# Building a nanobody against a Leptothrix cholodnii histidine kinase

The target is a signal transduction histidine kinase from *Leptothrix cholodnii*, possibly one domain of it.

Target sequence: MHALLRAAAGLLLNRRVWRAPVDPLTPSRLDAHQARFVDAFAPWHQQAARSLVAVGLTLRWARGTGVDTLRLTADTTRGLLAIAQDALDEVLRHASEPGQVRLELDLLHGETGSHLRMAVIDTGRTSTGPARQPASHGHELAMAQRHATQLGAQLEIGIDANGWCAELVLQLAPA

Starting nanobody, the first parent sequence: QVQLQESGGGLVQAGGSLRLSCAASGNIFGTGTSGWYRQAPGKEREFVAAILNNGITLYADSVKGRFTISRDNAKNTVYLQMNSLKPEDTAVYYCASRMRHYWGQGTQVTVSS

Predicted starting complex, target first:
């Protein structure tokens, strides 16, 4: 059972071990139907909160007007979850002090239609903080950018004196 | 710590205009999404306008065509030009950086009929 388990699991354990399972009779088969976005996110949020508590962080889930009734396809929700997980993995890798992580969700409206904003913010990690961990630098962020491109979303990742932030804006299809 | 300070609120007649400003004590507007939210008495805080890091502007349906958000990165300031004001625009207006990560203390806008 030595190295073969690691090799066989490499694609799935590549920093995404807790990704929602893909089942031919559940998420993909229901992807033509829109479901409440927050209901699909709730299991991820619960697991994320547990992971953060384990390293001395708390998670606050902030949802703006309209988010609780927003319905998205399973494919879109899966892409958003993957990006949220990439951001969480970056937070967990750099966790060094007690603090708060925020998951922010907002429904925005532009000239070309509605947009969903999703942000993961770590206020305890600033541009003046300790050096970043060397392992896996860039991998989660490169994956997050790939997922954002596949969704047609804009993803901005940055750090300043007030914290680290991964912020996604996705234009939604017309209802 | 970054602080946001709103200014430019006040009392105005319906159909009038106001320009809100939000100055930040740190350089945060050029690194992410900035925006305005508002809260009327007894209601939840609601989205008004945002400007993305790439310059795309987004508006609530209720203000589209009447309000314009803009940003001056050199002055580290975000603006909200409010035209054709209505009594239902009466609220405390809050500036936010990174779409709710940092908040100002708010500025009152009152629109009389």
């Amino acid at each position: 059972m030595h190295a073969l388990l690691r090799a066989a699991a490499g694609l799935l354990l590549n920093r995404r071990v807790w990704r929602a399972p893909v089942d031919p009779l559940t998420p993909s088969r229901l992807d033509a139907h829109q479901a409440r976005f927050v209901d699909a996110f709730a299991p991820w949020h619960q697991q994320a909160a547990r992971s953060l508590v384990a390293v001395g962080l708390t998670l606050r889930w902030a949802r703006g007007t309209g988010v609780d009734t927003l319905r998205l396809t399973a494919d879109t929700t899966r892409g958003l979850l993957a990006i949220a997980q990439d951001a969480l993995d970056e937070v967990l890798r750099h966790a060094s002090e007690p603090g708060q992580v925020r998951l922010e969700l907002d429904l925005l409206h532009g000239e070309t239609g509605s947009h969903l904003r999703m942000a993961v913010i770590d206020t305890g990690r600033t541009s003046t903080g300790p050096a970043r961990q060397p392992a896996s630098h860039g991998h989660e962020l490169a994956m997050a950018q790939r997922h954002a491109t596949q969704l047609g979303a804009q993803l901005e990742i940055g750090i300043d004196a007030n914290g680290w932030c991964a912020e996604l804006v996705l234009q939604l299809a017309p209802a | 710590q970054v602080q946001l300070q709103e200014s430019g609120g006040g009392l105005v007649q319906a159909g009038g205009s106001l320009r809100l400003s939000c100055a930040a004590s740190g350089n945060i507007f050029g690194t992410g999404t900035s925006g305005w939210y508002r809260q009327a008495p007894g209601k939840e805080r609601e989205f008004v306008a945002a400007i993305l890091n790439n310059g795309i502007t987004l508006y609530a349906d209720s203000v589209k065509g009447r309000f314009t958000i803009s940003r001056d990165n050199a002055k580290n300031t975000v603006y909200l030009q409010m035209n054709s004001l209505k009594p239902e625009d009466t609220a405390v207006y809050y500036c936010a950086s990174r779409m709710r990560h940092y908040w100002g203390q708010g500025t009152q806008v009152t629109v009389s009929s």

All structures and binding outcomes here are computed, not measured, and any of them could be wrong.

## 1. p.Asn54Tyr/p.Arg98Phe

Following p.Asn54Tyr/p.Arg98Phe, the complex with the target is predicted to be less stable, so the parent sequence stays. In the parent, Asn54 in CDR2 hydrogen-bonds to target Gln154. Arg98 in CDR3 forms a salt bridge with target Asp160, touches Cys165, and makes a backbone hydrogen bond to Arg117. The model finds no reliable placement for either new side chain. Phenylalanine has no charge to offer Asp160, which may be part of the problem, but the two mutations can't be separated.

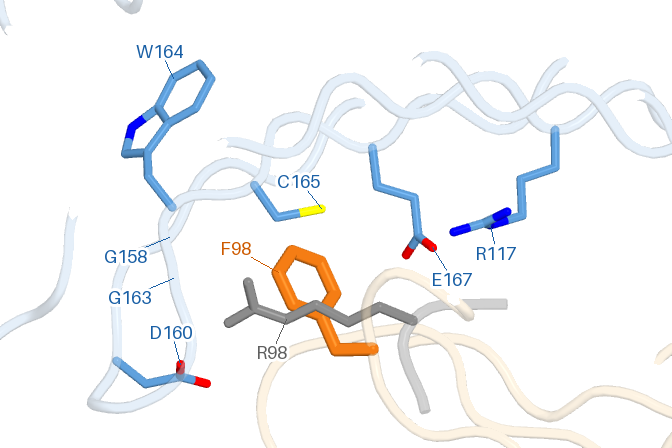
Close-up of p.Arg98Phe laid onto the earlier design's pose, near target Arg117, Asp160 and Cys165; the old side chain is gray, the new one orange and the target's residues blue. Only one of the repeated predictions is pictured each time, with dashes for its possible hydrogen bonds; the text goes by what most predictions agree on, which may be fewer bonds.

## 2. p.Tyr102Leu

Affinity of the binder for the target following p.Tyr102Leu, with the parent sequence as reference, is predicted to be maintained. The mutation is not carried forward. Tyr102, near the end of CDR3, rests against target Asn162, and Leu102 does the same. Arg100 also loses its uncomfortable closeness to target Arg102, a like charge. Either side chain seems able to cover Asn162, which would fit the unchanged result.

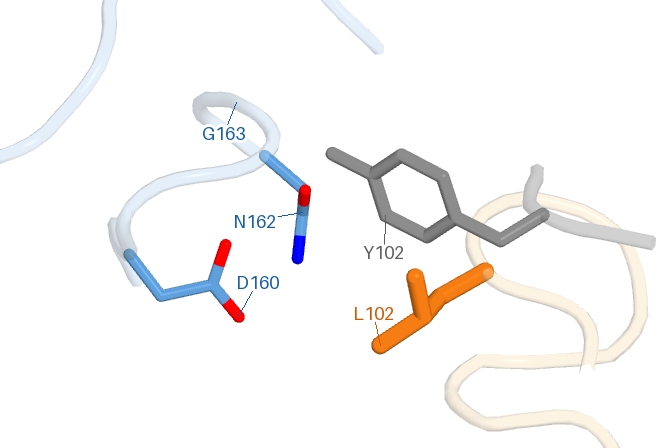
Close-up of p.Tyr102Leu beside target Asp160, Asn162 and Gly163.

## 3. p.Leu52Arg/p.Tyr59Leu

The p.Leu52Arg/p.Tyr59Leu mutant is predicted to be an impaired binder, and the parent sequence is kept. Both positions are in CDR2. Leu52 sits against target Val169, while Tyr59 pairs backbone to backbone with His109. Neither replacement gets a dependable position in the model. Putting a charged arginine where leucine met greasy valine is a plausible cause, though the second mutation may contribute.

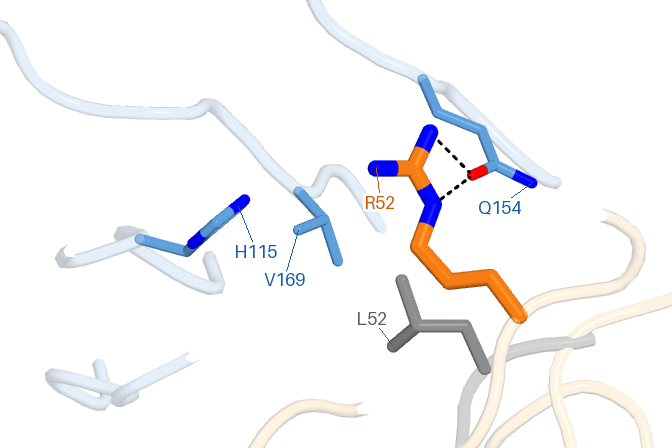
Close-up of p.Leu52Arg near target His115, Gln154 and Val169.

## 4. p.Leu52Ile/p.Met99Phe

With p.Leu52Ile/p.Met99Phe, the binder likely ranks below the parent sequence, which remains in place. Leu52 again starts against target Val169, and Met99 in CDR3 lies against Leu108 and Arg117. The model cannot place Ile52 or Phe99 with confidence. Both replacements are still hydrophobic, so loss of greasy character doesn't explain the result. Side-chain shape may matter, but the contacts do not settle it.

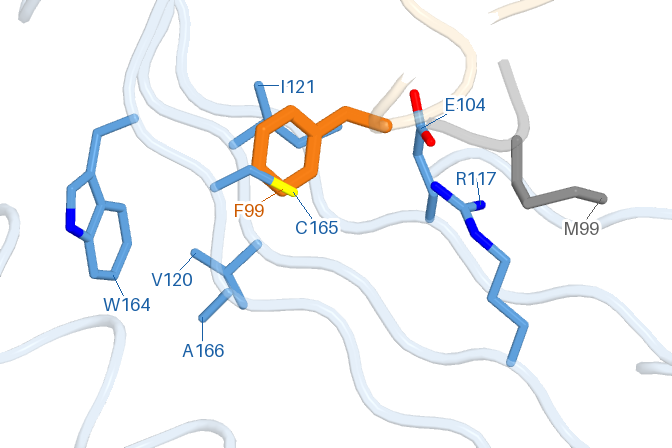
Close-up of p.Met99Phe laid onto the earlier design's pose, near target Arg117, Ile121 and Cys165.

## 5. p.Thr33Lys/p.Tyr102Thr

The p.Thr33Lys/p.Tyr102Thr mutant's engagement with the target likely remains steady, and neither mutation is carried forward. Thr33 in CDR1 hydrogen-bonds to target Glu167; Lys33 instead forms a salt bridge with Glu156. At the other site, Thr102 keeps only a slight contact with Asn162 and Asp160, while neighboring His101 now touches Asp160 as well. The new charge pairing may offset what is lost elsewhere.

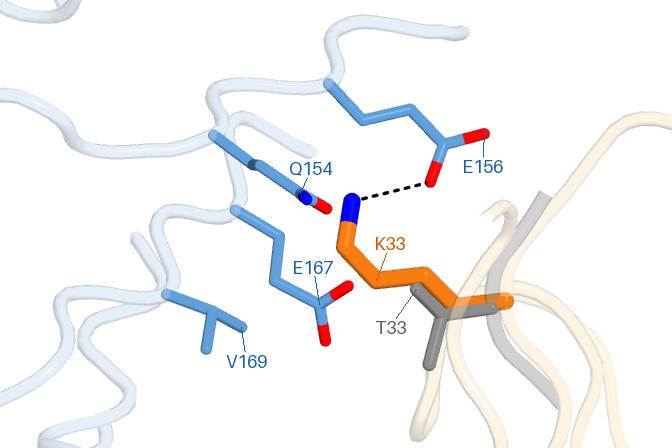
Close-up of p.Thr33Lys, with the old binder laid onto the new pose, near target Gln154, Glu156 and Glu167.

## 6. p.Thr33Asn/p.Arg100Lys

The pair p.Thr33Asn/p.Arg100Lys is expected to strengthen the complex with the target by a large margin, and this mutant becomes the parent sequence. Asn33 hydrogen-bonds to both Gln154 and Glu167 of the target, where Thr33 reached only Glu167. Lys100 in CDR3 keeps the salt bridge with Asp106, without arginine's close approach to target Arg102.

The binder also shifts. Leu52 now reaches Gln154, and Tyr59 moves its backbone pairing from His109 to Glu111, while Leu58 leaves Leu108. Asparagine's amide, able to serve two polar partners, may help, but the gain belongs to the pair.

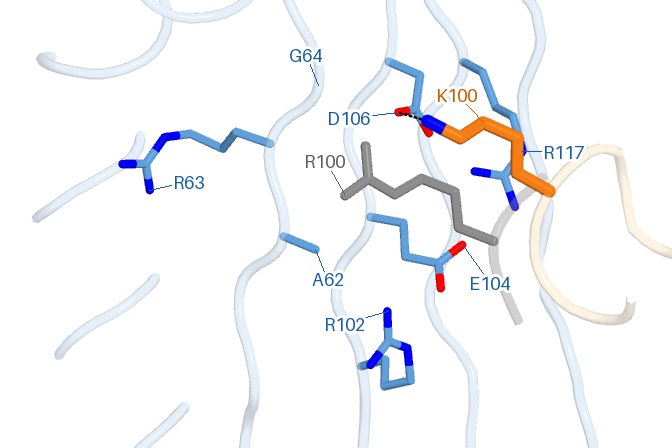
Close-up of p.Arg100Lys near target Arg102, Asp106 and Arg117.

## 7. p.Leu58Glu/p.Tyr102Asp

Following p.Leu58Glu/p.Tyr102Asp, the complex with the target is predicted to be much less stable, so the parent sequence stands. Leu58 in CDR2 touches target His115. Tyr102 touches Asn162 and hydrogen-bonds to its backbone. The model has no trustworthy position for either acidic replacement. Both add negative charge opposite a target surface already rich in aspartate and glutamate, a likely handicap.

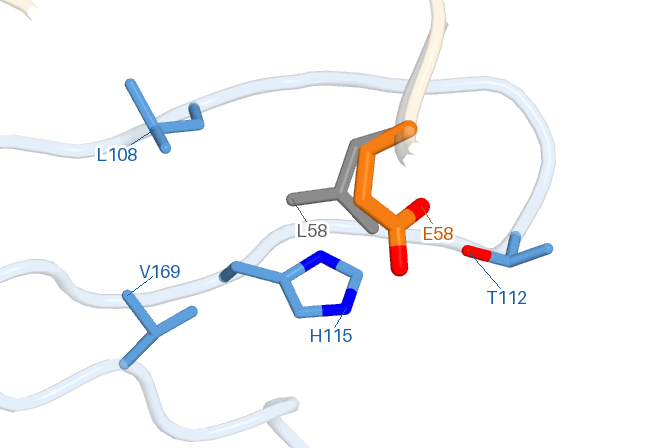
Close-up of p.Leu58Glu laid onto the earlier design's pose, near target Leu108, His115 and Val169.

## 8. p.His101Ala/p.Tyr102Trp

Affinity of the binder for the target following p.His101Ala/p.Tyr102Trp, with the parent sequence as reference, is predicted to increase. Both mutations are carried forward. In CDR3, His101 gives up a hydrogen bond to target Glu104 and its contacts with Arg102 and Ile121; Ala101 makes a backbone hydrogen bond to Arg102.

Trp102 loses tyrosine's hydrogen bond to the Asn162 backbone but spreads over Ile121, Asn162 and Gly163. Nearby, Arg98 gains contact with Gly158 and Met99 with Glu167. Tryptophan's larger aromatic surface probably helps, though alanine's share is unknown.

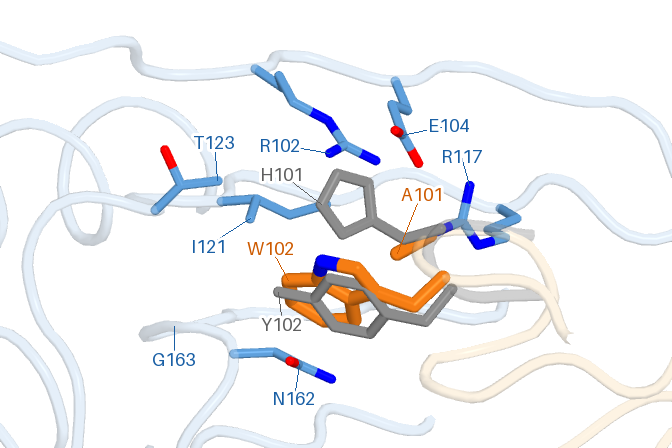
Close-up of p.His101Ala/p.Tyr102Trp near target Arg102, Glu104, Ile121 and Asn162.

## 9. p.Tyr59Lys

The p.Tyr59Lys mutant is predicted to be an improved binder, and it becomes the new parent sequence. Tyr59 in CDR2 already lies against target Glu111 and pairs with it backbone to backbone. Lys59 keeps both interactions and adds a salt bridge to the same glutamate. Asp61 loses a hydrogen bond to the Glu111 backbone, apparently an affordable cost. With only one mutation made, the gain can be assigned to this position, and the added opposite charge is the likeliest reason.

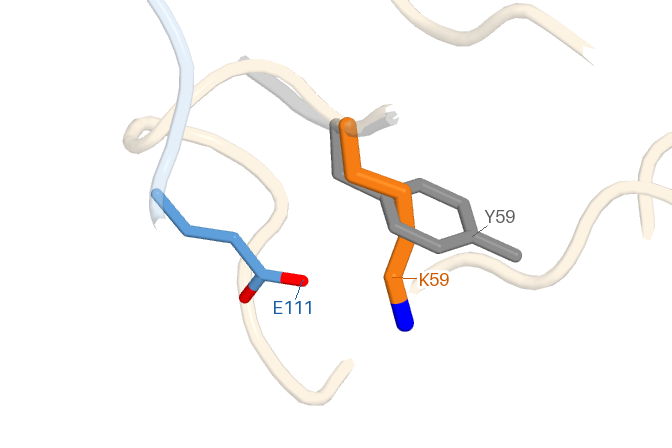
Close-up of p.Tyr59Lys facing target Glu111.

## 10. p.Lys100Arg/p.Ala101Pro

With p.Lys100Arg/p.Ala101Pro, the binder likely ranks far below the parent sequence, which is retained. Lys100 touches target Arg117 and forms a salt bridge with Asp106. Arg100 swings to Asp160 instead, touching Cys165 and hydrogen-bonding to the Gly163 backbone. Pro101 touches Ile121 but loses alanine's backbone hydrogen bond to Arg102.

The binder shifts too. It gains a salt bridge from Glu44 to target Arg60, among other contacts, but Asn53 loses its hydrogen bond to Glu156 and Lys59 its backbone pairing with Glu111. Proline's rigid backbone may be disruptive here, though arginine changes at the same time.

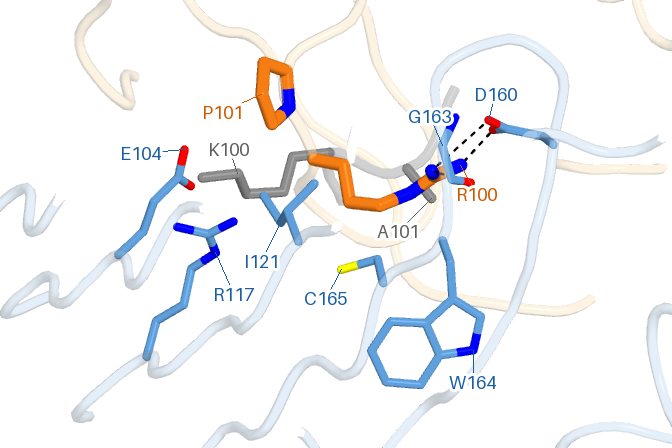
Close-up of p.Lys100Arg/p.Ala101Pro, with the old binder laid onto the new pose, near target Ile121, Asp160 and Gly163.

## 11. p.Thr31Tyr/p.Trp102Leu

The p.Thr31Tyr/p.Trp102Leu mutant's engagement with the target likely fades sharply, and the parent sequence is unchanged. Thr31 in CDR1 only grazes target Glu156, and Tyr31 holds no lasting contact at all. Trp102 covers Ile121, Thr123 and Asn162, whereas Leu102 keeps just a faint touch on Asn162. Ala101 also loses its backbone hydrogen bond to Arg102. The smaller leucine probably leaves too much of the tryptophan's surface uncovered, but Tyr31 may share the blame.

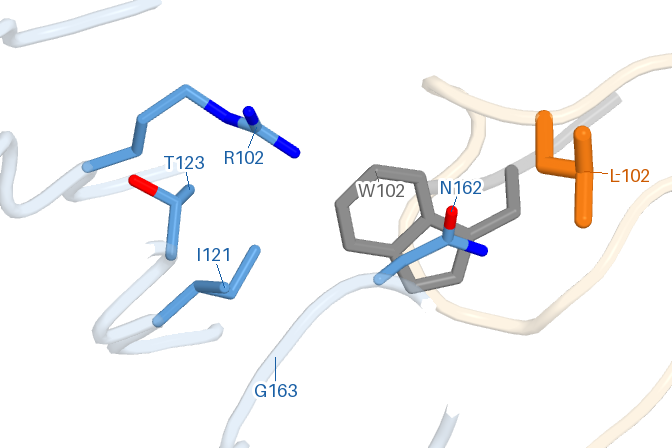
Close-up of p.Trp102Leu near target Ile121, Thr123 and Asn162.

## 12. p.Asn33Thr/p.Lys100Arg

The pair p.Asn33Thr/p.Lys100Arg, which restores two starting residues, is expected to weaken the complex with the target severely. The parent sequence keeps Asn33 and Lys100. Thr33 still hydrogen-bonds to target Glu167 but loses Gln154. Arg100 keeps its salt bridge with Asp106 but no longer touches Arg117. Leu58 gains Leu108, while Leu52 loses Gln154 and Lys59 loses its backbone pairing with Glu111. Threonine's missing amide may cost the second polar partner; the two reversions remain unseparated.

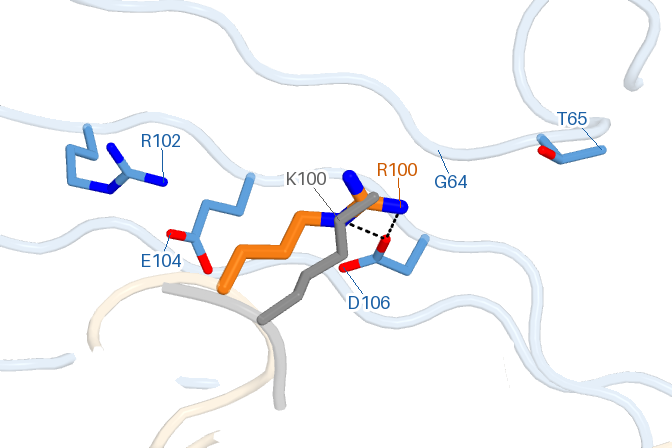
Close-up of p.Lys100Arg, with the old binder laid onto the new pose, near target Arg102, Glu104 and Asp106.

## 13. p.Asn54Gln/p.Met99Tyr

Following p.Asn54Gln/p.Met99Tyr, the complex with the target is predicted to be far less stable, and neither mutation is kept. Gln54 actually gains a hydrogen bond to target Gln154, which Asn54 only brushed. Met99, however, leaves Leu108, Arg117 and Glu167, and Tyr99 settles against Ile157 and Gly158. The binder shifts, and Lys59 loses its backbone pairing with Glu111. Tyrosine's bulk may not fit methionine's place, which would outweigh the new hydrogen bond.

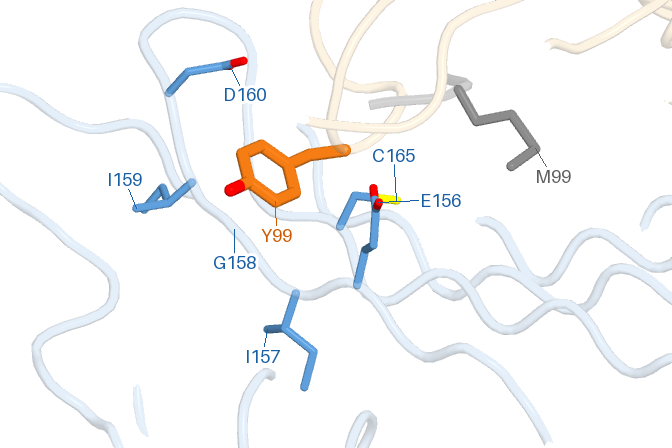
Close-up of p.Met99Tyr, with the old binder laid onto the new pose, near target Ile157, Gly158 and Cys165.

## 14. p.Asn33Lys/p.Leu52His

Affinity of the binder for the target following p.Asn33Lys/p.Leu52His, with the parent sequence as reference, is predicted to drop sharply; the parent sequence stays. Asn33 holds target Gln154 and Glu167 through hydrogen bonds, and Leu52 covers Gln154 and Val169. The model places neither new residue convincingly. Histidine is more polar than leucine and probably suits Val169 less well. Lys33's part is unclear, since it was tolerated alongside a different change in the starting design.

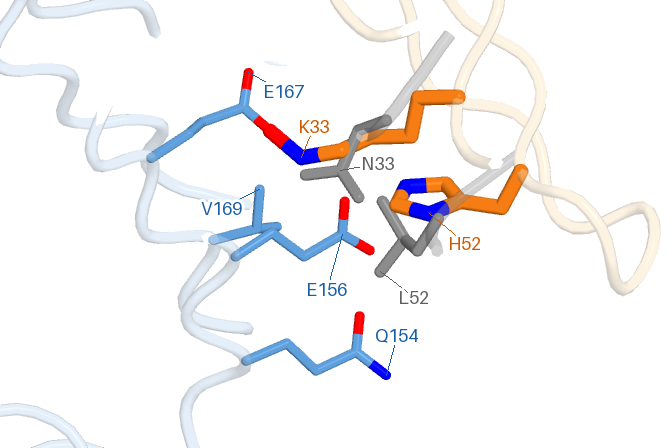
Close-up of p.Asn33Lys/p.Leu52His near target Gln154, Glu156, Glu167 and Val169.

## 15. p.Asn33Trp/p.Trp102Phe

The p.Asn33Trp/p.Trp102Phe mutant is predicted to be a badly impaired binder, and the parent sequence is retained. Asn33 hydrogen-bonds to target Gln154 and Glu167; Trp102 covers Ile121, Thr123 and Asn162. Neither replacement has a well-defined position. Trp33 is large and mostly nonpolar, a poor substitute for an amide between two polar residues. Phe102 is still aromatic but smaller, and its contribution can't be isolated.

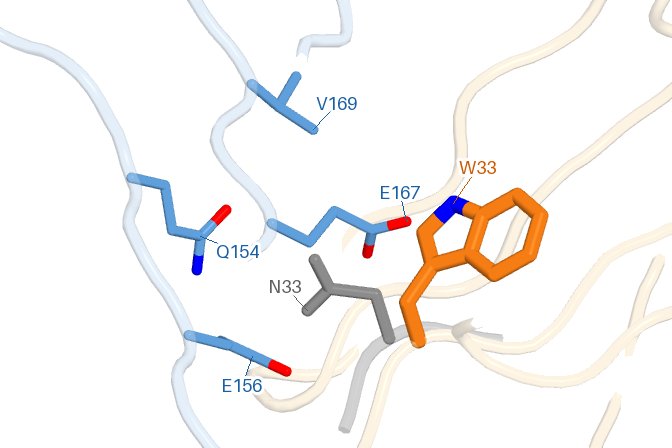
Close-up of p.Asn33Trp near target Gln154, Glu156 and Glu167.

## 16. p.Lys100His

With p.Lys100His, the binder likely ranks far below the parent sequence, which is kept. His100 loses the salt bridge to target Asp106. In return it hydrogen-bonds to Glu104 and touches Glu104, Arg117 and Ile121. This is a single mutation, so the loss belongs to position 100. Histidine is often uncharged near neutral pH, and a dependable positive charge facing Asp106 seems to be worth more than the new contacts.

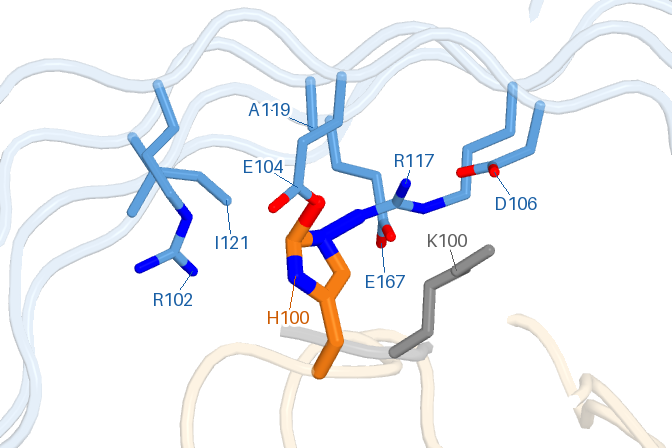
Close-up of p.Lys100His near target Glu104, Asp106, Arg117 and Ile121.

## 17. p.Met99Ala/p.Lys100Glu

The p.Met99Ala/p.Lys100Glu mutant's engagement with the target likely fades dramatically, and the parent sequence is unchanged. Neither Ala99 nor Glu100 keeps a stable contact with the target. The binder shifts: Glu44 forms salt bridges with target Arg60 and Arg102, but Asn33 loses Glu167 and Lys59 loses its backbone pairing with Glu111. Glutamate would repel Asp106 where lysine attracted it, a likely factor alongside the shortened residue 99.

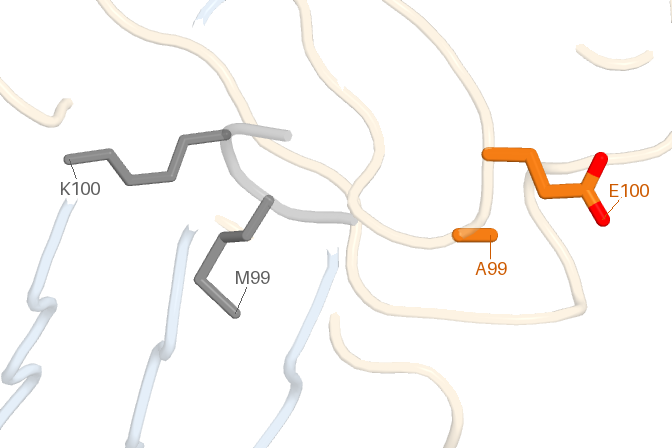
Close-up of p.Met99Ala/p.Lys100Glu, with the old binder laid onto the new pose and no target residue close enough to be drawn.

## 18. p.Ile28Leu/p.Leu52Phe

The pair p.Ile28Leu/p.Leu52Phe is expected to weaken the complex with the target greatly, so neither mutation is adopted. Ile28 in CDR1 only skims target Asp160 and Asn162, and Leu28 skims Asp160 alone. Phe52 stays against Val169 but loses Gln154. These small changes in contact do not account for so large a predicted loss.

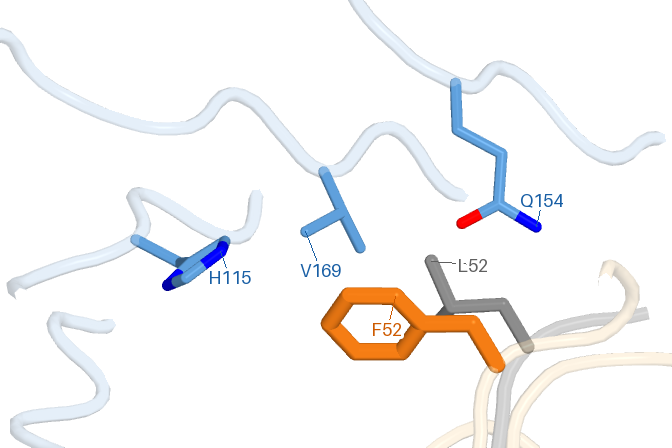
Close-up of p.Leu52Phe near target His115, Gln154 and Val169.

## The final sequence

The best design overall is the p.Tyr59Lys mutant from trial 9. Relative to the start it carries p.Thr33Asn/p.Tyr59Lys/p.Arg100Lys/p.His101Ala/p.Tyr102Trp, and it is predicted to be a far better binder.

Final nanobody: QVQLQESGGGLVQAGGSLRLSCAASGNIFGTGNSGWYRQAPGKEREFVAAILNNGITLKADSVKGRFTISRDNAKNTVYLQMNSLKPEDTAVYYCASRMKAWWGQGTQVTVSS

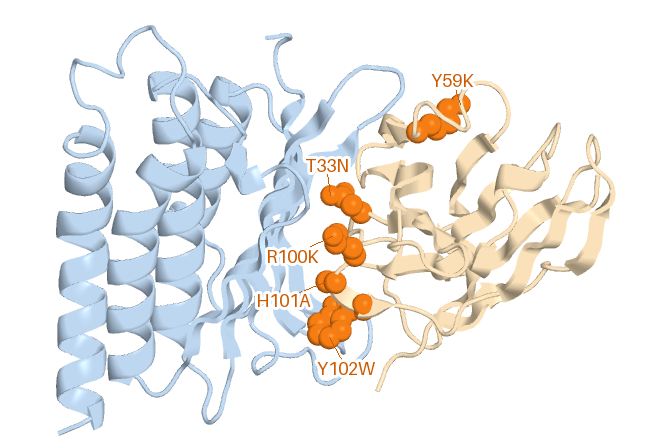
The whole final complex, with the target pale blue, the binder pale orange, and the side chains that differ from the start as orange spheres.

## What this target wants from a binder

The predictions favor positive charge opposite the target's acids. Lys59 facing Glu111 is the clearest case, because it was tested alone. Lys100 facing Asp106 is next: histidine alone fares much worse, and glutamate does too, in company with another change. Arginine at 100 also falls behind lysine, but only in pairs. Arg98, near Asp160 at the start, is best left alone on the evidence of one paired mutant.

Position 33 favors a compact amide. Asparagine links Gln154 and Glu167, while threonine, lysine and tryptophan all accompany large losses in the improved design.

Positions 52 and 99 favor the original leucine and methionine, against Val169 and Leu108 respectively. Every replacement tried there, even a hydrophobic one, came with a loss, though always beside a second mutation. Leu58 near His115 looks like a poor place for an acid, with the same caveat.

Position 102 depends on context. Leucine matched tyrosine in the starting design, but in the improved one, tryptophan over Ile121 and Asn162 is favored, and leucine and phenylalanine appear only in much weaker pairs. Alanine beside it at 101 is favored over proline, again from paired changes.

Above all, the predictions advise against negative charge facing this acidic surface, and against trading an established contact for a new one simply because the new one looks good by itself.